Substitutions in a minibinder against a bacterial dUTPase

Our target is a bacterial deoxyuridine 5'-triphosphate nucleotidohydrolase.

Here is its sequence: MKFFCKLESGSSLPEYATSGASGADVRANISEPIAILPGQRALIPTGISVDIPHGYEIQVRSRSGLAVKYGVIVLQSPGTVDADYRGEIRVILANLGESTFIVEPGMRIAQLVVAKVEQVSFVETQEELTATARGTGGFGHTGEC

And here is our starting minibinder: GREEAVRAFERFMERNPIAQMGARDLRALAEAAARSLKERFSRREIAFLARFIEEQIGRYEALQEAARILYEELVRELRR

Here is the predicted structure of the unmutated complex.
Amino acid sequence: MKFFCKLESGSSLPEYATSGASGADVRANISEPIAILPGQRALIPTGISVDIPHGYEIQVRSRSGLAVKYGVIVLQSPGTVDADYRGEIRVILANLGESTFIVEPGMRIAQLVVAKVEQVSFVETQEELTATARGTGGFGHTGEC
Amino acid sequence: GREEAVRAFERFMERNPIAQMGARDLRALAEAAARSLKERFSRREIAFLARFIEEQIGRYEALQEAARILYEELVRELRR
Repeated sequence: MKFFCKLESGSSLPEYATSGASGADVRANISEPIAILPGQRALIPTGISVDIPHGYEIQVRSRSGLAVKYGVIVLQSPGTVDADYRGEIRVILANLGESTFIVEPGMRIAQLVVAKVEQVSFVETQEELTATARGTGGFGHTGEC
Repeated sequence: GREEAVRAFERFMERNPIAQMGARDLRALAEAAARSLKERFSRREIAFLARFIEEQIGRYEALQEAARILYEELVRELRR
């Protein structure tokens, strides 16, 4: 299956690092470095626009290496790129670390995960919901036995 | 070209929170910028940019001095 991309000058296609990778790495398309201070965020362009088929989305997810080493994550993770969006994919990087993080040109800053999505009709009911073992038990509750 | 080098400098100055950064972080950022510029532009273009930046430093110093003088005059007037 192929997703067609438009690339701005200086950008490159997302790349799966291995045949088993769930996400394709995406790089910062900037000419000069951008500093993100502790507790701050920055919107980083990628230079990539994607023709996303109906029934799919692209999720923008953090890279684990940046998260572990620097506390740098994608804010709104996963970011959602809707099937009717044709604009540039931009990545919101947030610095939860203690030190300034410098985004350098061409740095891998996020990964893109292609996922199937369904749109449904949400319909209000006045009747009881169907029973399950879990019931209303959330947040680690194992339900009623 | 030369114009692109100047625009790169201008974006660097505009996009970074320079006023909120300490000297250590500013040095690290400037060193990263210098590496990026050297990879992208020729020695002649970098020499041109260096001269342009020298002129901007002079301009920044003049603007700072003007602001300092005005501030002092306003404070003096408030004390009357």

Plausible as they may seem, all the structures and binding effects here are computed, not measured.

We begin with D to E at position 25, in the binder's second helix, where the aspartate rests against target T100 and hydrogen-bonds to it. The predicted verdict on binding is unfavorable, so we keep the starting design. The variant cannot be placed reliably on the target. Perhaps the extra methylene pushes the carboxylate past its partner.

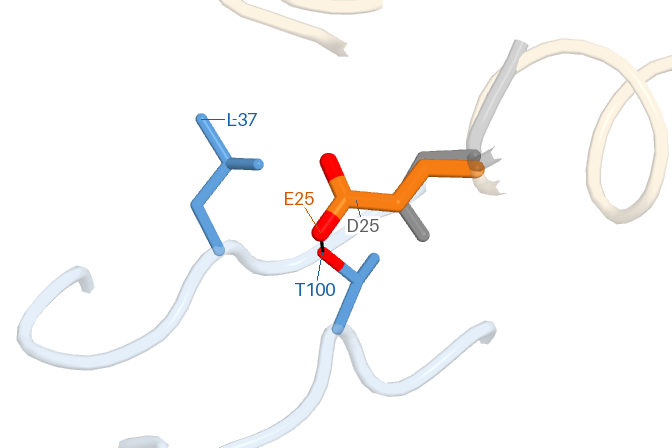
Here is D to E at position 25, with the old side chain in gray, the new one in orange, and target L37 and T100 in blue. Throughout, dashed lines are the polar contacts of just the one model drawn; only those that persist from model to model count as bonds in the text.

Next comes R to Y at position 40, in the same helix. The arginine touches and hydrogen-bonds to target S31 and forms a salt bridge with target E32. For this binder, the substitution is predicted to be about neutral, and we leave it behind. Tyrosine lies against target S31 and P105, so ring packing may offset the lost polar contacts.

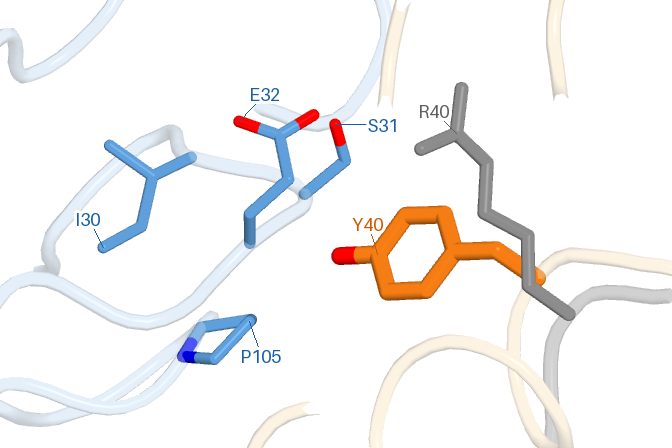
We see R to Y at position 40 beside target I30, S31, E32 and P105.

Now take R to E at position 43, a third-helix site with no lasting target contact. Next to the current lead, this variant is predicted to bind about equally well, so the lead stands. Glutamate finds no partner either, and binder R11 stops packing against target E32, apparently at little cost.

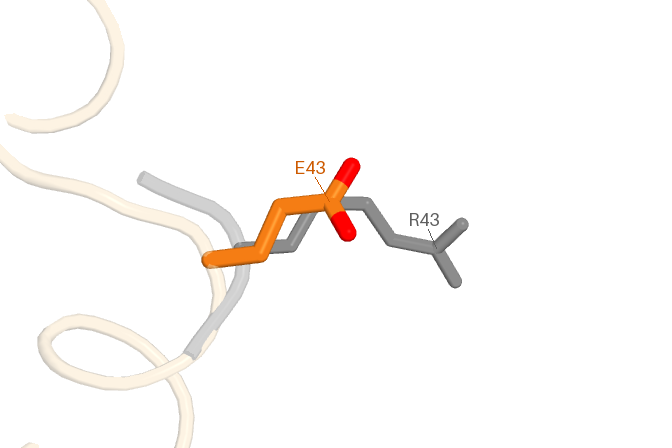
This is R to E at position 43, with no target residue nearby.

Round four is L to G at position 29, where the second helix nestles its leucine against target P33, A35 and I102. The computed verdict is strongly unfavorable. No dependable bound arrangement emerges. Glycine probably empties a hydrophobic contact and loosens the helix as well.

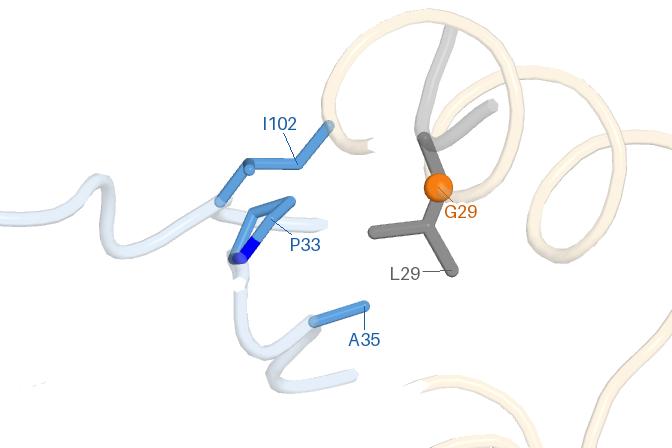
The variant with L to G at position 29 is overlaid on the earlier pose, by target P33, A35 and I102.

In the first helix we try R to P at position 15, whose arginine only grazes target I34. This is predicted to hinder binding severely. The docking becomes uncertain, and the likely cause lies in the backbone, since proline lacks the amide hydrogen that a helix uses for bonding.

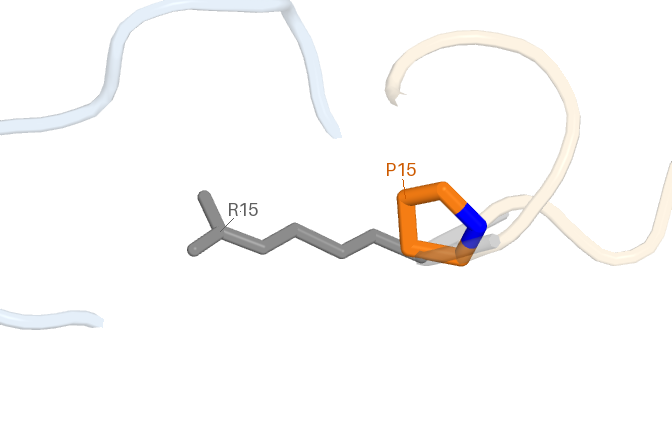
R to P at position 15 appears with no target residue close enough to draw.

Next door is N to I at position 16. This loop asparagine hydrogen-bonds to the backbone of target P33 and A35 and leans on target I34. Compared with the current lead, the variant is expected to bind worse. We have no trustworthy pose, but an isoleucine side chain cannot make those hydrogen bonds, which may explain the loss.

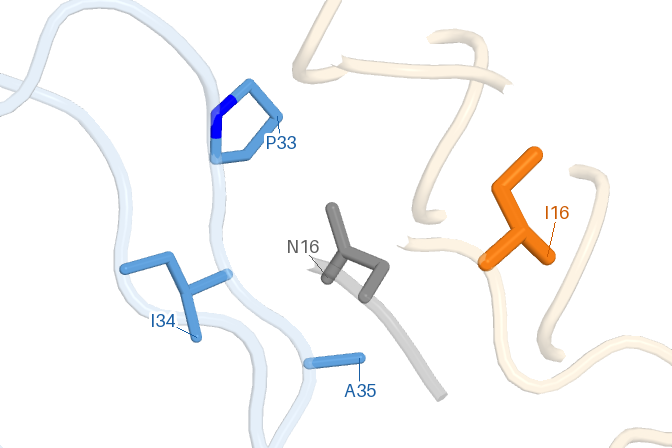
Here N to I at position 16 is shown with target P33, I34 and A35.

Back in the second helix, we make A to Y at position 33, where alanine touches target P33. The predicted verdict is favorable, and this becomes the current lead. Tyrosine keeps that contact and also reaches target E32, so its ring plausibly covers surface that a methyl group leaves open.

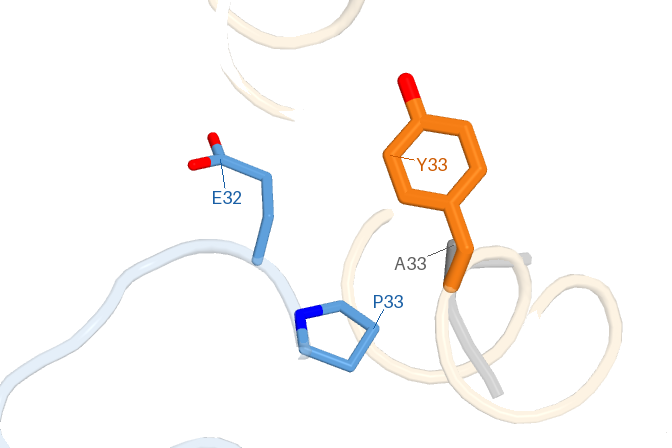
We see A to Y at position 33 with target E32 and P33.

Round eight is R to E at position 24, a second-helix residue with no regular partner on the target. The substitution is modelled as roughly binding-neutral and is not kept. Glutamate also stays unengaged, which suggests that charge matters little here.

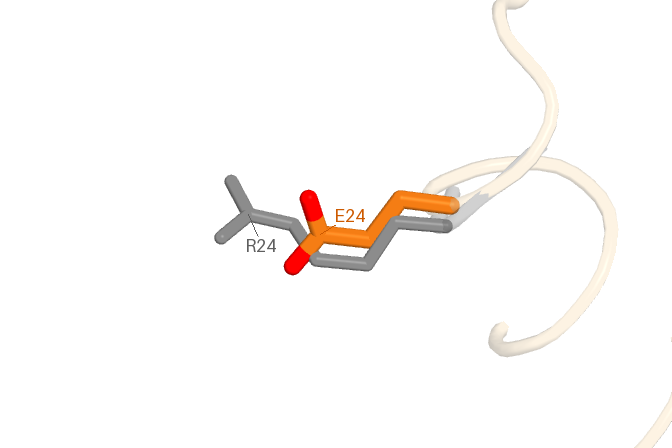
This view shows R to E at position 24, without any nearby target residue.

Then we have Q to N at position 56, in the third helix, where glutamine makes no sustained target contact. Next to the current lead, the variant is predicted to bind far better, and we carry it forward along with Y33. Asparagine does not engage the target either, so the contacts do not explain the gain. An effect on the binder's own fold is one possibility.

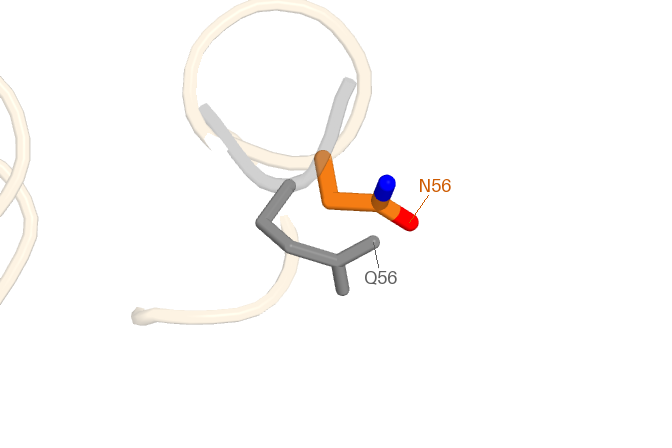
Q to N at position 56 is drawn with no target residue in range.

We return to the loop for N to V at position 16, replacing the asparagine that bonds to the backbone of target P33 and A35. The computed verdict is unfavorable. Valine holds no lasting contact, and binder R11 loses its salt bridge to target E32, although binder M21 now meets target L37. As with isoleucine, the missing side-chain amide is the likely problem.

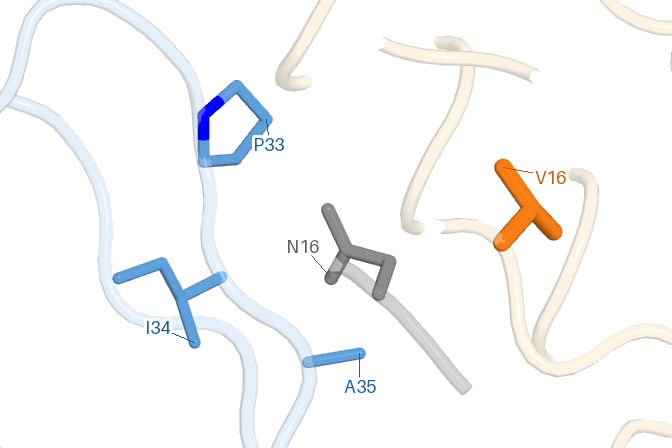
Here is N to V at position 16, alongside target P33, I34 and A35.

Now consider D to Y at position 25, where aspartate still touches and hydrogen-bonds to target T100. For this binder, the substitution is predicted to hinder binding greatly. Tyrosine lies against target S99 and T100, but its hydrogen bond goes to S99. Added bulk seems a poor exchange for a short acid bonded to the threonine.

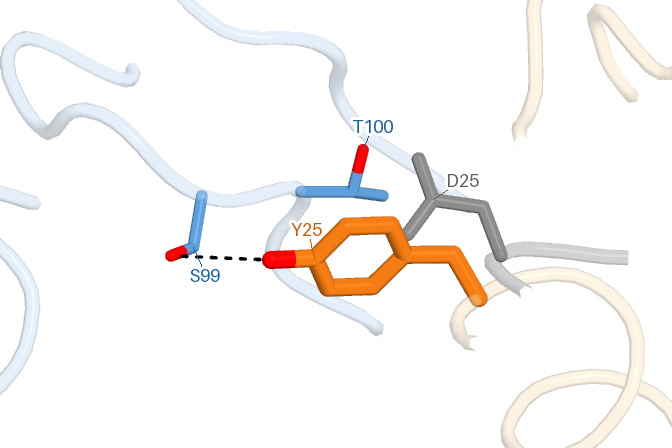
We see D to Y at position 25 near target S99 and T100.

Round twelve takes us to the fourth helix, with L to F at position 70, a leucine that has no stable target contact. Against the current lead, predicted binding is far worse. Phenylalanine also stays off the target, yet binder R11 loses its salt bridge and binder N16 its bonds to the target backbone. The larger ring may disturb packing between the helices and shift the binding face.

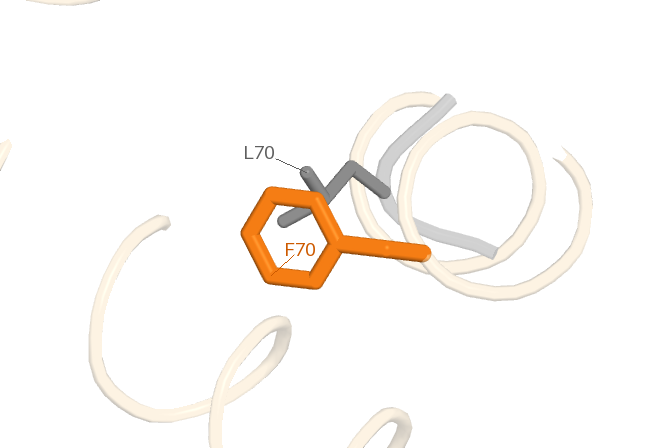
For L to F at position 70, the old binder is overlaid on the new pose, with no target residue nearby.

Next is D to N at position 25, swapping the acid that sits against and bonds to target T100 for an amide. The predicted verdict is unfavorable. Asparagine retains the hydrogen bond but loses the packing. Taken with glutamate and tyrosine, this suggests that both the length and the charge of aspartate matter.

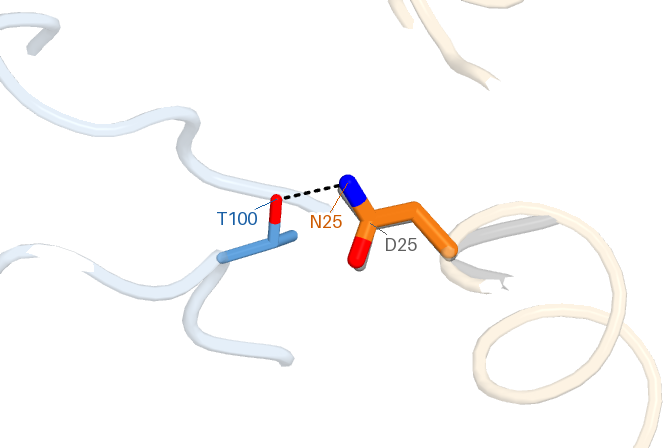
This is D to N at position 25, with target T100.

We then try R to M at position 15, whose arginine forms a salt bridge with target E32 in the current lead. The change is computed to be about neutral for binding, so arginine stays. Methionine settles against target I34, perhaps trading an ionic contact for a comparable hydrophobic one. Unlike proline, it also suits a helix.

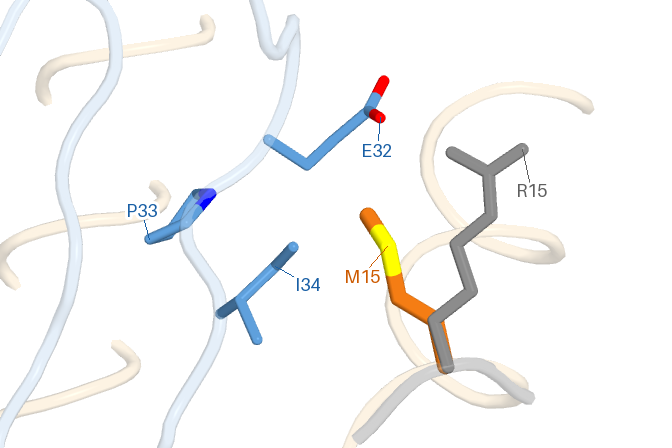
R to M at position 15 appears with target E32, P33 and I34.

Round fifteen is Y to M at position 33, where the ring covers target E32 and P33. Next to the current lead, this variant is expected to bind worse. Methionine touches the same residues, binder A8 and R11 gain packing against target E32, and binder R40 bonds to the backbone of target S31. Those contacts do not explain the drop, though a flat, rigid ring may fit better than a flexible chain.

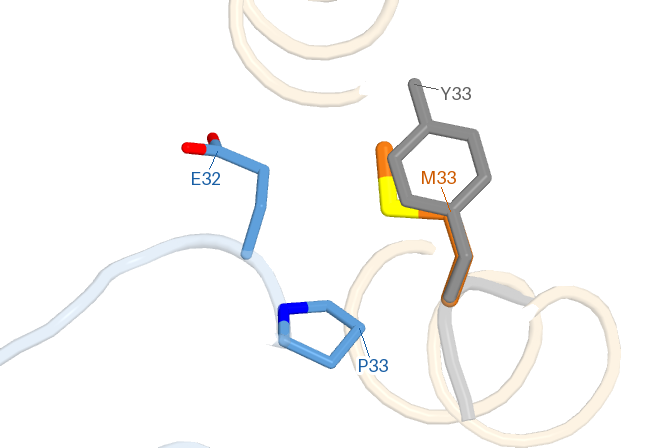
Here is Y to M at position 33, beside target E32 and P33.

In the loop we make P to E at position 17, where proline rests on target L37. The modelled verdict is unfavorable. Glutamate still touches that leucine, and binder R15 gains a hydrogen bond to the backbone of target P33, but binder N16 loses its backbone partners and binder R11 its salt bridge. Proline's stiffness probably helps hold the neighboring asparagine in place.

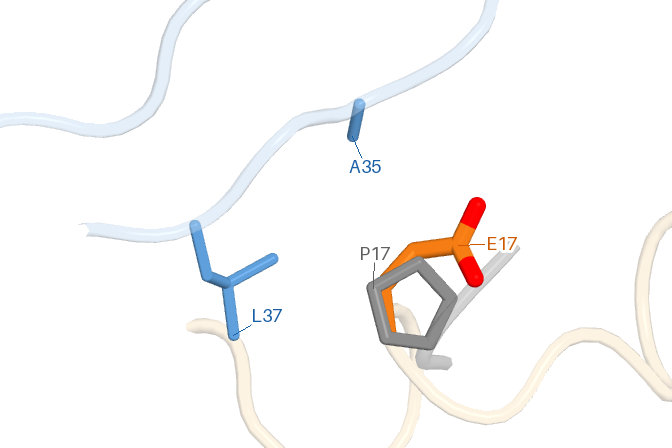
We see P to E at position 17 with target A35 and L37.

Now take F to R at position 12, a first-helix phenylalanine lying against target E32 and P33. For this binder, the substitution is predicted to hinder binding badly. No reliable complex emerges, presumably because a flexible, charged chain cannot replace the ring's nonpolar packing, even with a glutamate nearby.

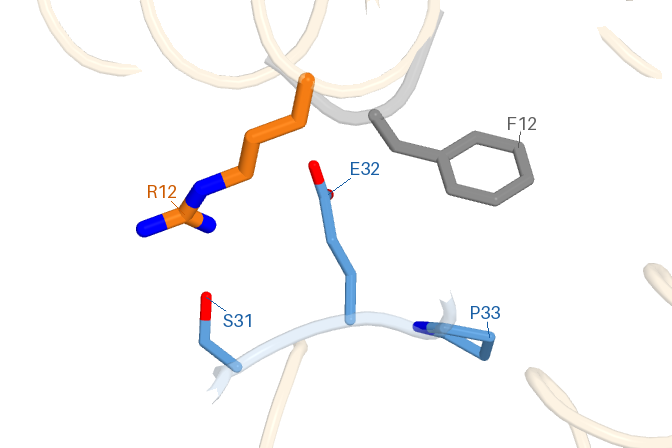
F to R at position 12 is shown with target S31, E32 and P33.

Our best design overall therefore carries A to Y at position 33 and Q to N at position 56. It is predicted to bind far better than the start, with a confidently modelled interface.

Here is its sequence: GREEAVRAFERFMERNPIAQMGARDLRALAEAYARSLKERFSRREIAFLARFIEENIGRYEALQEAARILYEELVRELRR

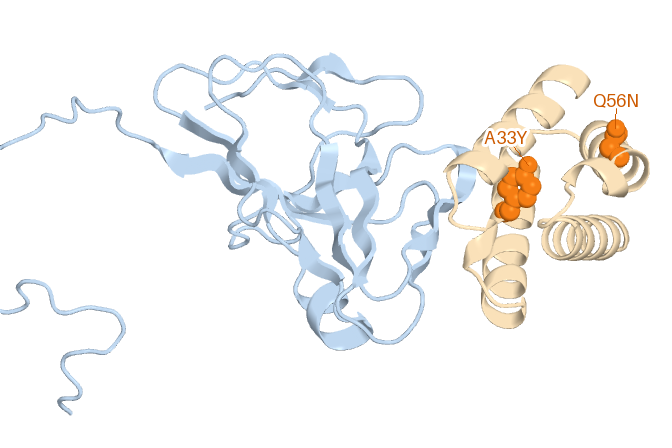
The whole final complex shows the target in pale blue and the binder in pale orange, with the substituted side chains as orange spheres.

So what does this target want? The predictions favor nonpolar cover for its exposed strands, with aromatic rings at binder positions 12 and 33 over target E32 and P33, and leucine at 29 against target P33, A35 and I102. They also favor precise polar partners: asparagine at 16 for the target backbone, proline beside it at 17, and aspartate at 25 for target T100.

Around these, binder arginines 11, 15 and 40 pair with target E32, and binder R35 with target E104, though methionine at 15 and tyrosine at 40 are each tolerated. Away from the interface, the predictions prefer asparagine at 56 and leucine over phenylalanine at 70. And they advise against proline at 15, glycine at 29, arginine at 12, branched hydrophobic residues at 16, and longer or uncharged side chains at 25.